# A minibinder for phosphohistidine phosphatase

The target is phosphohistidine phosphatase from Arcobacter sp.

Target sequence: MKKLYLLRHAKSSWEDSSLKDIDRPLNNRGKNQVKYMKEFVLKNNIKPDLILCSTSNRTKLTVNGIFDKKNCVFIDSLYHASSTEIMGIIKKVEKQIDSLMIIGHNPGLNEFAYGLINFENNIQTASLIEIDILIDDWKDFHKNDSKFVSYTNPPKKK

Starting binder: MKDPIFAKLLKRFYEIHRKRIINFLGGTEETDKKLKAQMIEIKDKMIDYAQKNGIDPEILDQLF

Computed backbone of the complex, before any changes:
């Protein structure tokens, strides 16, 4: 059995209009969301064996703020990845990885979660979806082996 | 949305989004690459327009 985590980046800043989208940092609410999720993953002993993260600044700041010690690979194709791209990336993960986290963007995360576990809600910033995958090897990953476990959304005012 | 230009861009964004959902259910990787390029183009236009015209950034946060 494998475990899959989906995490959307924390809330980003629109204050500097000279920045390209890929370079936008977190805003103050996003920094508070990161602080909350750091405490949440520590309390719940969430330690993914591998984190695959988009190369955008907002996803980098999210993962680096939540996890102090991590096995994280930054992947260019996760920037605005479709559900098909996400699927293809997951299928290349090595067999010995038992828990995997994907850190990315909407609408691709929404599409992927909907297709995988019929998750009908918009994935909020810094929100975490936990999914159990009934497989032994990521190369055999497909839609029909997935079970929704939980959705965690940081509070808006704390 | 009261801004007609942004509303048109948003409508086009949702049209592309719907096509990517349909393509995930039964389409191909090649078709998704084309839709991704269109979505990125519309996204960039929406961001540029919104920043120049004071569109509420919370709307952009819901999309990206």

Every structure and binding outcome here comes from prediction, and nothing has been measured.

## Helices 2 and 3 and the binder's tail

What does K33R do? The binder's Lys33, in helix 2, has no lasting contact with the target. Predicted binding is unchanged, so the starting binder remains the parent sequence, the best design so far. Arg33 also stays clear of the target, which probably explains the tie.

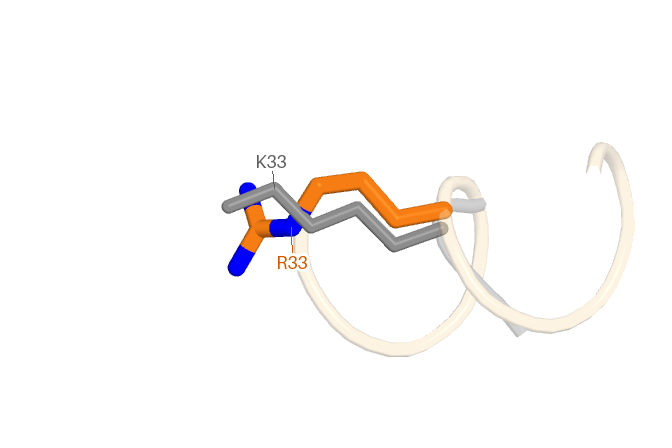
K33R, with the old binder overlaid on the new pose, shows the old side chain in gray and the new in orange, with no target residues (blue in close-ups) near enough to draw. Only one of the repeated predictions is pictured each time, with dashes for its possible hydrogen bonds; the text goes by what most predictions agree on, which may be fewer bonds.

How does E58R+D61A fare? In helix 3, Glu58 forms salt bridges with the target's Lys11 and Arg29, while Asp61 pairs with Lys11 and hydrogen-bonds to Trp14 and, through its backbone, Arg8. Computed binding goes down. The mutant cannot be placed reliably. Removing acids opposite a basic patch is a plausible cause, though neither mutation is isolated.

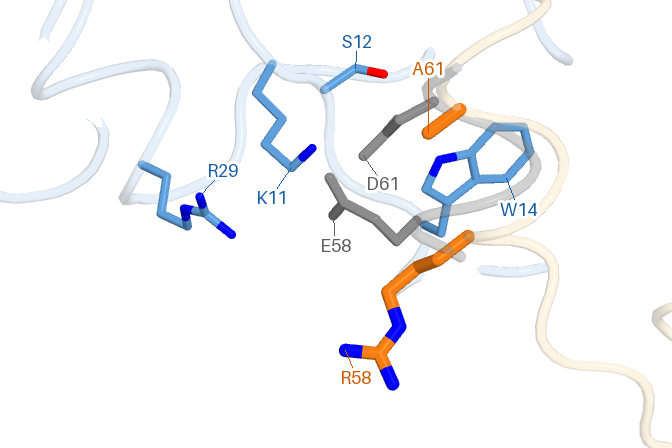
E58R+D61A is shown with target Lys11, Ser12, Trp14 and Arg29.

What about K43A+D61Y? Besides replacing Asp61, this removes helix 2's Lys43, which pairs with target Asp21 and rests against His80. The mutant is inferior by the score. Its pose is uncertain, and either lost salt bridge could contribute.

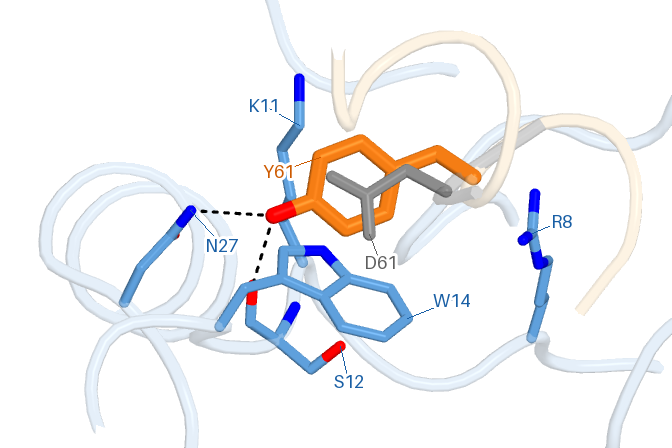
D61Y is shown with target Arg8, Lys11, Ser12, Trp14 and Asn27.

What happens with F64L? The binder's terminal Phe64 lies against target His80 and makes a backbone hydrogen bond to His9. Predicted binding is greatly improved, and this mutant becomes the parent sequence. Leu64 only grazes the target, but in helix 1 Arg20 gains a salt bridge to target Glu111 and Ile21 reaches Tyr114. The benefit may come from the whole binder settling differently.

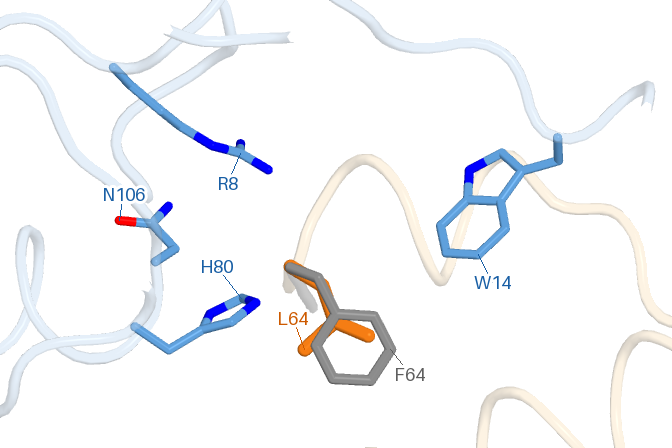
F64L is shown with target Arg8, Trp14, His80 and Asn106.

## Helix 1 and the end of helix 3

How does F24L compare? Phe24, in helix 1, sits among the target's Ser83, Thr84, Met87, Phe112, Gly115 and Lys143. The mutation is predicted to be strongly deleterious. No dependable pose emerges, and leucine probably cannot fill this partly hydrophobic pocket as the flat ring does.

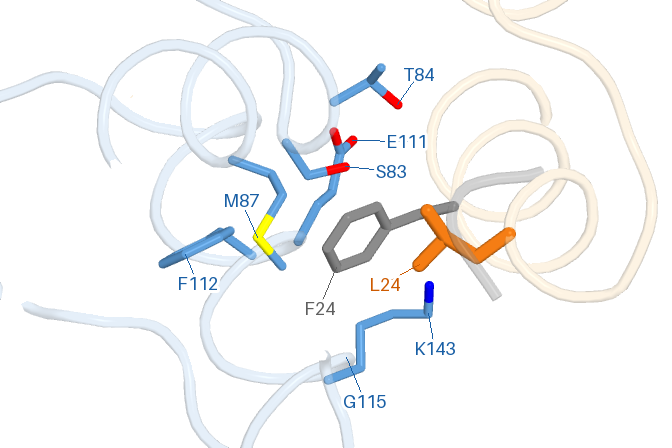
F24L, overlaid on the parent's pose, is shown with target Ser83, Thr84, Met87, Phe112 and Gly115.

What does Q62R do? Gln62, in helix 3, hydrogen-bonds through its backbone to target Arg8 and Asn122. Computed binding goes down sharply. Arg62 loses those bonds and merely brushes Arg8, Asn106 and Asn122, suggesting that a long, charged side chain fits poorly here.

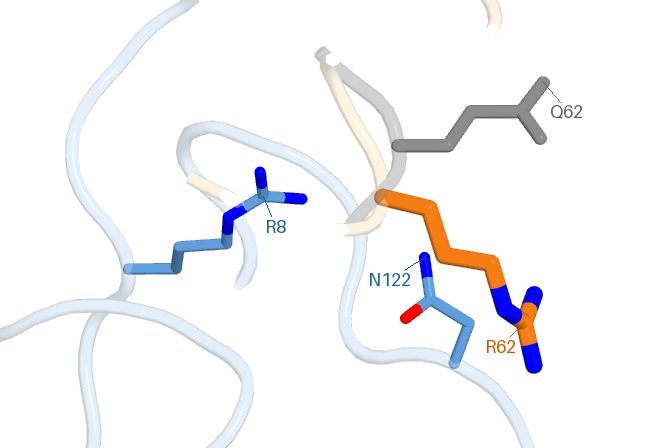
Q62R is shown with target Arg8 and Asn122.

And F24Y? This adds a hydroxyl to the ring lying near target Met87 and Phe112. The mutant is far inferior by the score. Its placement is unreliable. Together with the leucine result, this suggests a pocket that needs the ring but cannot accommodate a polar tip.

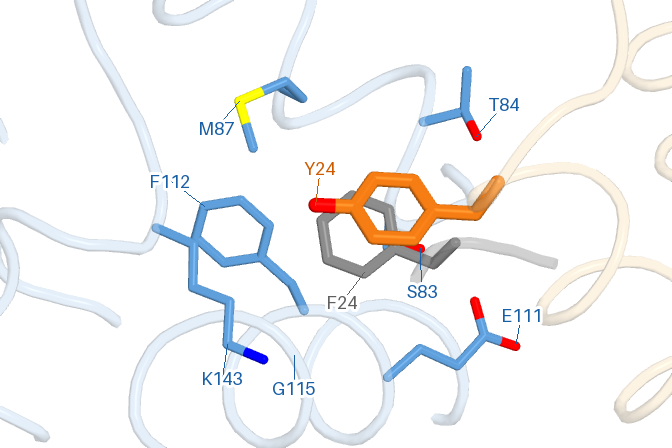
F24Y is shown with target Ser83, Thr84, Met87, Phe112 and Gly115.

What is the effect of D61S? Here Asp61, the partner of target Arg8, Lys11 and Trp14, changes alone. Predicted binding is greatly reduced. The model finds no convincing pose, perhaps because serine is too short to sustain the polar contacts.

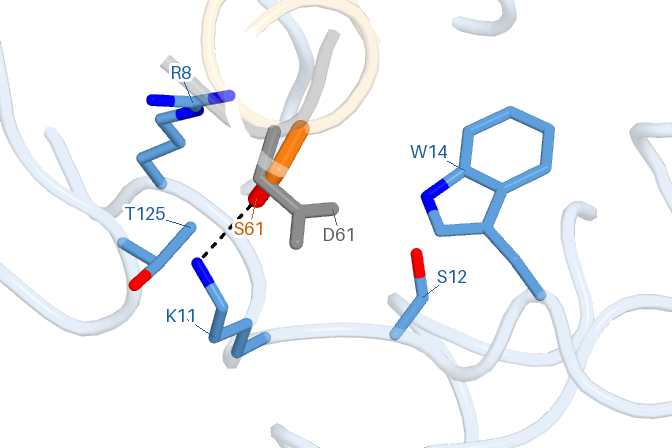
D61S is shown with target Arg8, Lys11, Ser12, Trp14 and Thr125.

How does Q62E fare? It keeps the shape of Gln62, beside target Arg8 and Asn122, but adds a negative charge. It is predicted to be strongly deleterious. With no trustworthy pose, contacts cannot explain this, but the position seems to tolerate neither sign of charge.

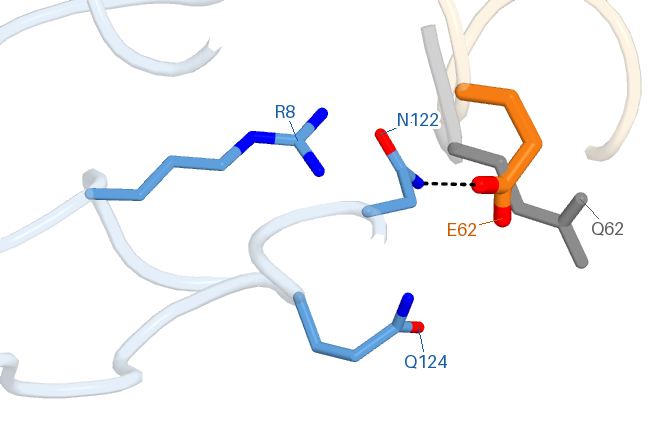
Q62E is shown with target Arg8, Asn122 and Gln124.

## Around the target's Ser82, Glu111 and Asn122

What does D32Q change? In the parent sequence, helix 2's Asp32 hydrogen-bonds to target Ser82 and Thr84. Computed binding goes down. Gln32 keeps the Thr84 contact but loses Ser82, so the shorter aspartate probably matches these hydroxyl-bearing residues better.

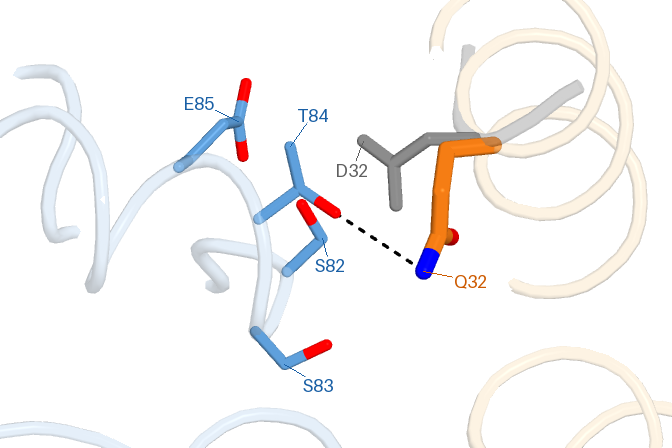
D32Q is shown with target Ser82, Ser83, Thr84 and Glu85.

What happens with R20D? Arg20 lies against target Glu111 and forms a salt bridge with it. Predicted binding is reduced by a wide margin. Asp20 now sets one acid beside another, and the binder's Asp32 loses its bond to Thr84. Trading attraction for repulsion is the likely cause.

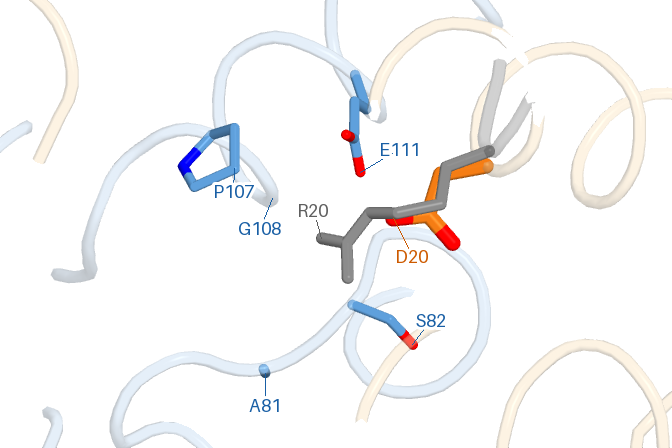
R20D is shown with target Ser82, Pro107, Gly108 and Glu111.

How about Q62F? An aromatic ring replaces Gln62, whose backbone bonds to target Arg8 and Asn122. The score rates this mutant far inferior. Phe62 loses those bonds and only skims Asn106, Pro107 and Asn122, although the binder's Asp61 and Leu64 gain contacts. A bulky nonpolar group seems ill suited to this polar spot.

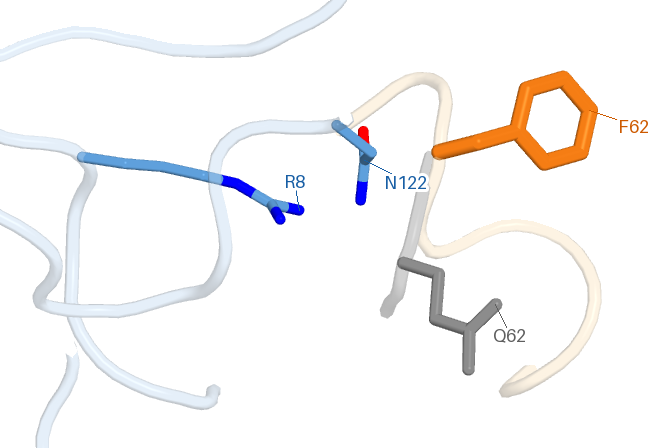
Q62F is shown with target Arg8 and Asn122.

What does I21V+D32E do? Ile21 touches target Glu111 and Tyr114, and Asp32 bonds to Ser82 and Thr84. Computed binding goes down steeply. The shorter Val21 no longer holds contact, while Glu32 loses its hydrogen bonds and lies near the like-charged target Glu85. Either change could be responsible.

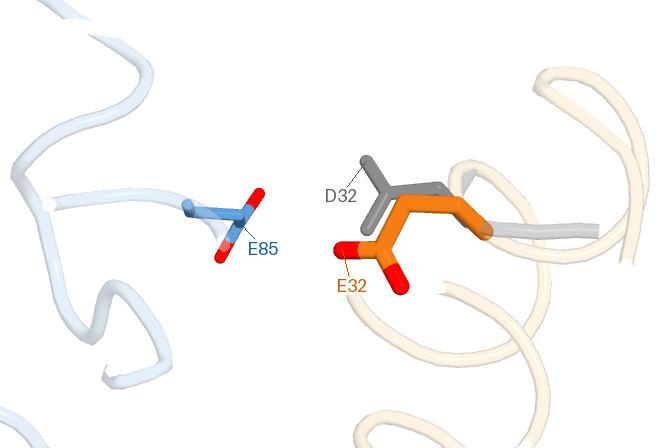
D32E, with the old binder overlaid on the new pose, is shown with target Glu85.

## Helix 2 and the tail

What is the effect of D44Y? Asp44, in helix 2, makes no sustained contact with the target. The mutation is predicted to be beneficial and is carried forward in the parent sequence. Tyr44 lies against target Asp21 and His80, the binder's Lys36 and Ile40 also meet His80, and Lys43 regains its salt bridge to Asp21. The ring probably helps by covering more surface while removing an acid near Asp21.

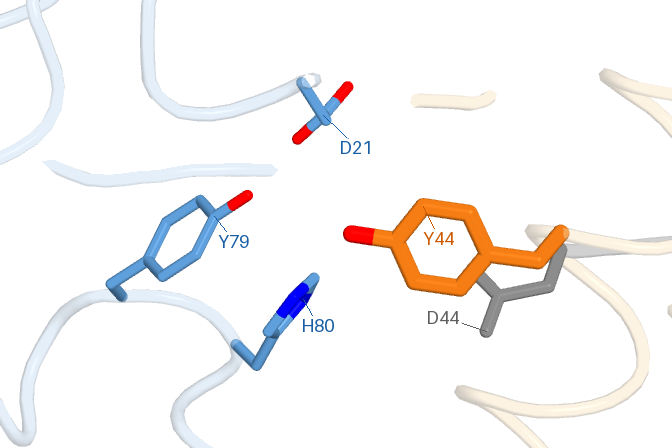
D44Y is shown with target Asp21, Tyr79 and His80.

How does I42L+L64F compare? Ile42, in helix 2, has no regular target contact, and Leu64 sits loosely near target Arg8, His9 and Asn106. This mutant is superior by the score and becomes the parent sequence. Leu42 stays off the interface, while the restored Phe64 now meets target Pro107. The binder's Lys43 and Gln62 gain hydrogen bonds to His80 and Asn122, respectively. Neither mutation can be credited alone, and the earlier F64L result suggests that the better residue at 64 may depend on its surroundings.

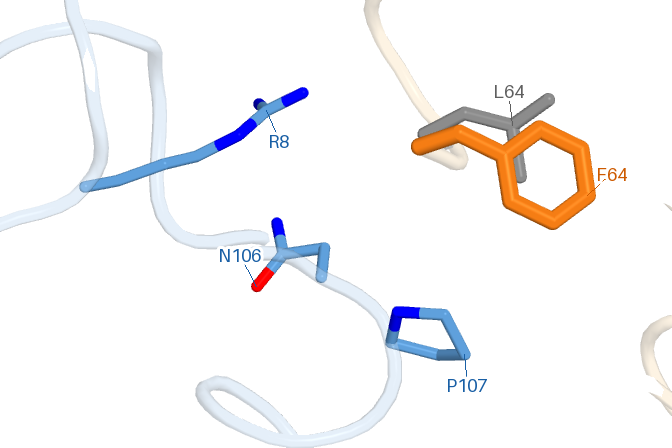
L64F is shown with target Arg8, Asn106 and Pro107.

## Polar contacts of helices 1 and 3

What does Q62T do? Gln62 now bonds to target Asn122 through both backbone and side chain. The mutation is predicted to be neutral and is not kept. Thr62 retains the backbone bond, which suggests that the side-chain bond is dispensable and that an uncharged polar residue suffices, at least in this parent.

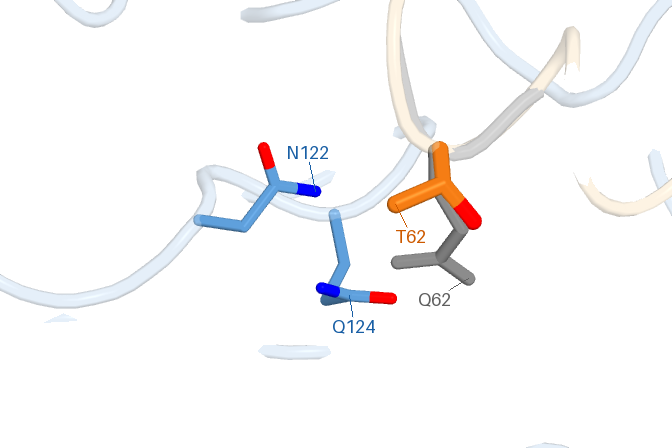
Q62T is shown with target Asn122 and Gln124.

What about R20Y+Y44M? Arg20 pairs with target Glu111, and Tyr44 covers Asp21 and His80. Predicted binding is greatly reduced. Tyr20 touches Ser82 and Glu111 without a salt bridge, and Met44 hardly reaches its neighbors. The binder also loses the bonds from Lys43 to His80 and from Glu58 to Arg29. Both mutations plausibly contribute, but their shares are unknown.

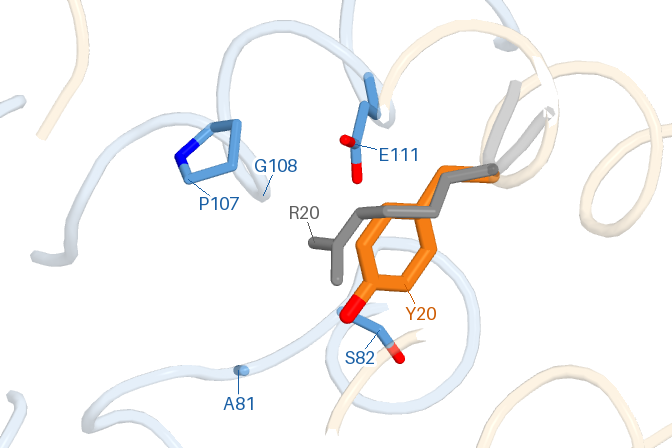
R20Y is shown with target Ser82, Pro107, Gly108 and Glu111.

How does D61Q fare? Asp61 still pairs with target Lys11 and bonds to Trp14 and Arg8. Predicted binding is unchanged, so the parent sequence stands. Gln61 gives up the salt bridge and the Trp14 bond, but keeps the backbone bond to Arg8, touches Lys11 and Thr125, and hydrogen-bonds to Ser12. Reach and hydrogen bonding may therefore matter more here than charge, which would also fit the serine result.

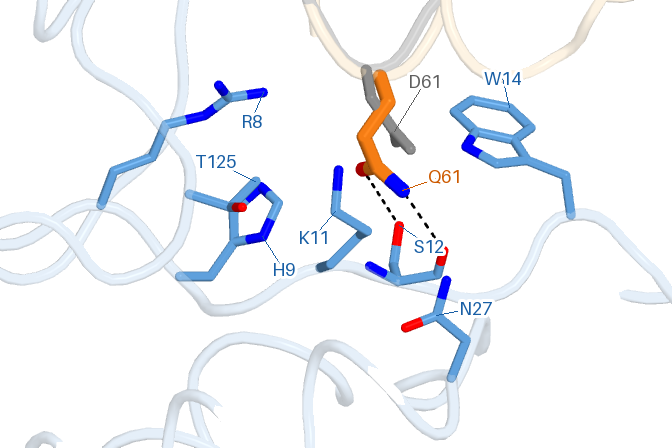
D61Q is shown with target Arg8, Lys11, Ser12, Trp14 and Thr125.

## What this target wants from a binder

The best design differs from the start by I42L+D44Y, since position 64 has returned to phenylalanine. It is far superior to the start by the score, and its interface is predicted with confidence.

Final binder: MKDPIFAKLLKRFYEIHRKRIINFLGGTEETDKKLKAQMIELKYKMIDYAQKNGIDPEILDQLF

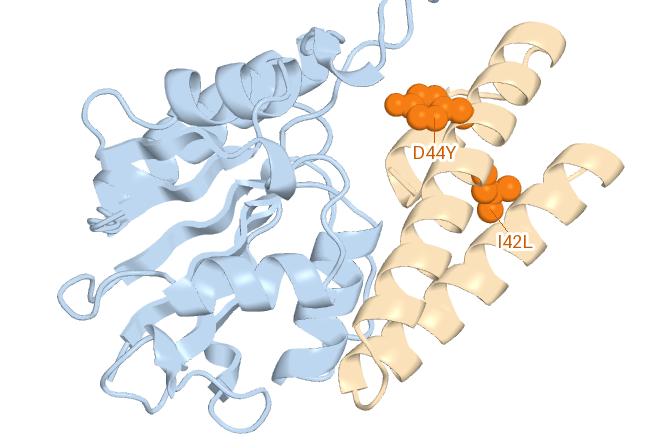
The final complex has the target in pale blue, the binder in pale orange and the side chains that differ from the start as orange spheres.

In helix 1, the predictions favor phenylalanine at 24, in the target's Met87 and Phe112 pocket, and a positive residue at 20, opposite Glu111. Ile21 adds contact with target Tyr114, though it is never changed alone.

In helix 2, they favor a short aspartate at 32, near target Ser82 and Thr84, and tyrosine at 44, over Asp21 and His80. The binder's Lys43 and, in helix 3, Glu58 supply complementary charges, but both are tested only in double mutants.

Helix 3 does best with aspartate or glutamine at 61, near target Lys11, and an uncharged polar residue at 62, beside Asn122. Leucine and phenylalanine each appear at 64 in an improved design.

The predictions argue against leucine or tyrosine at 24, an acid at 20, a longer side chain at 32, serine at 61, and a charge or bulky ring at 62.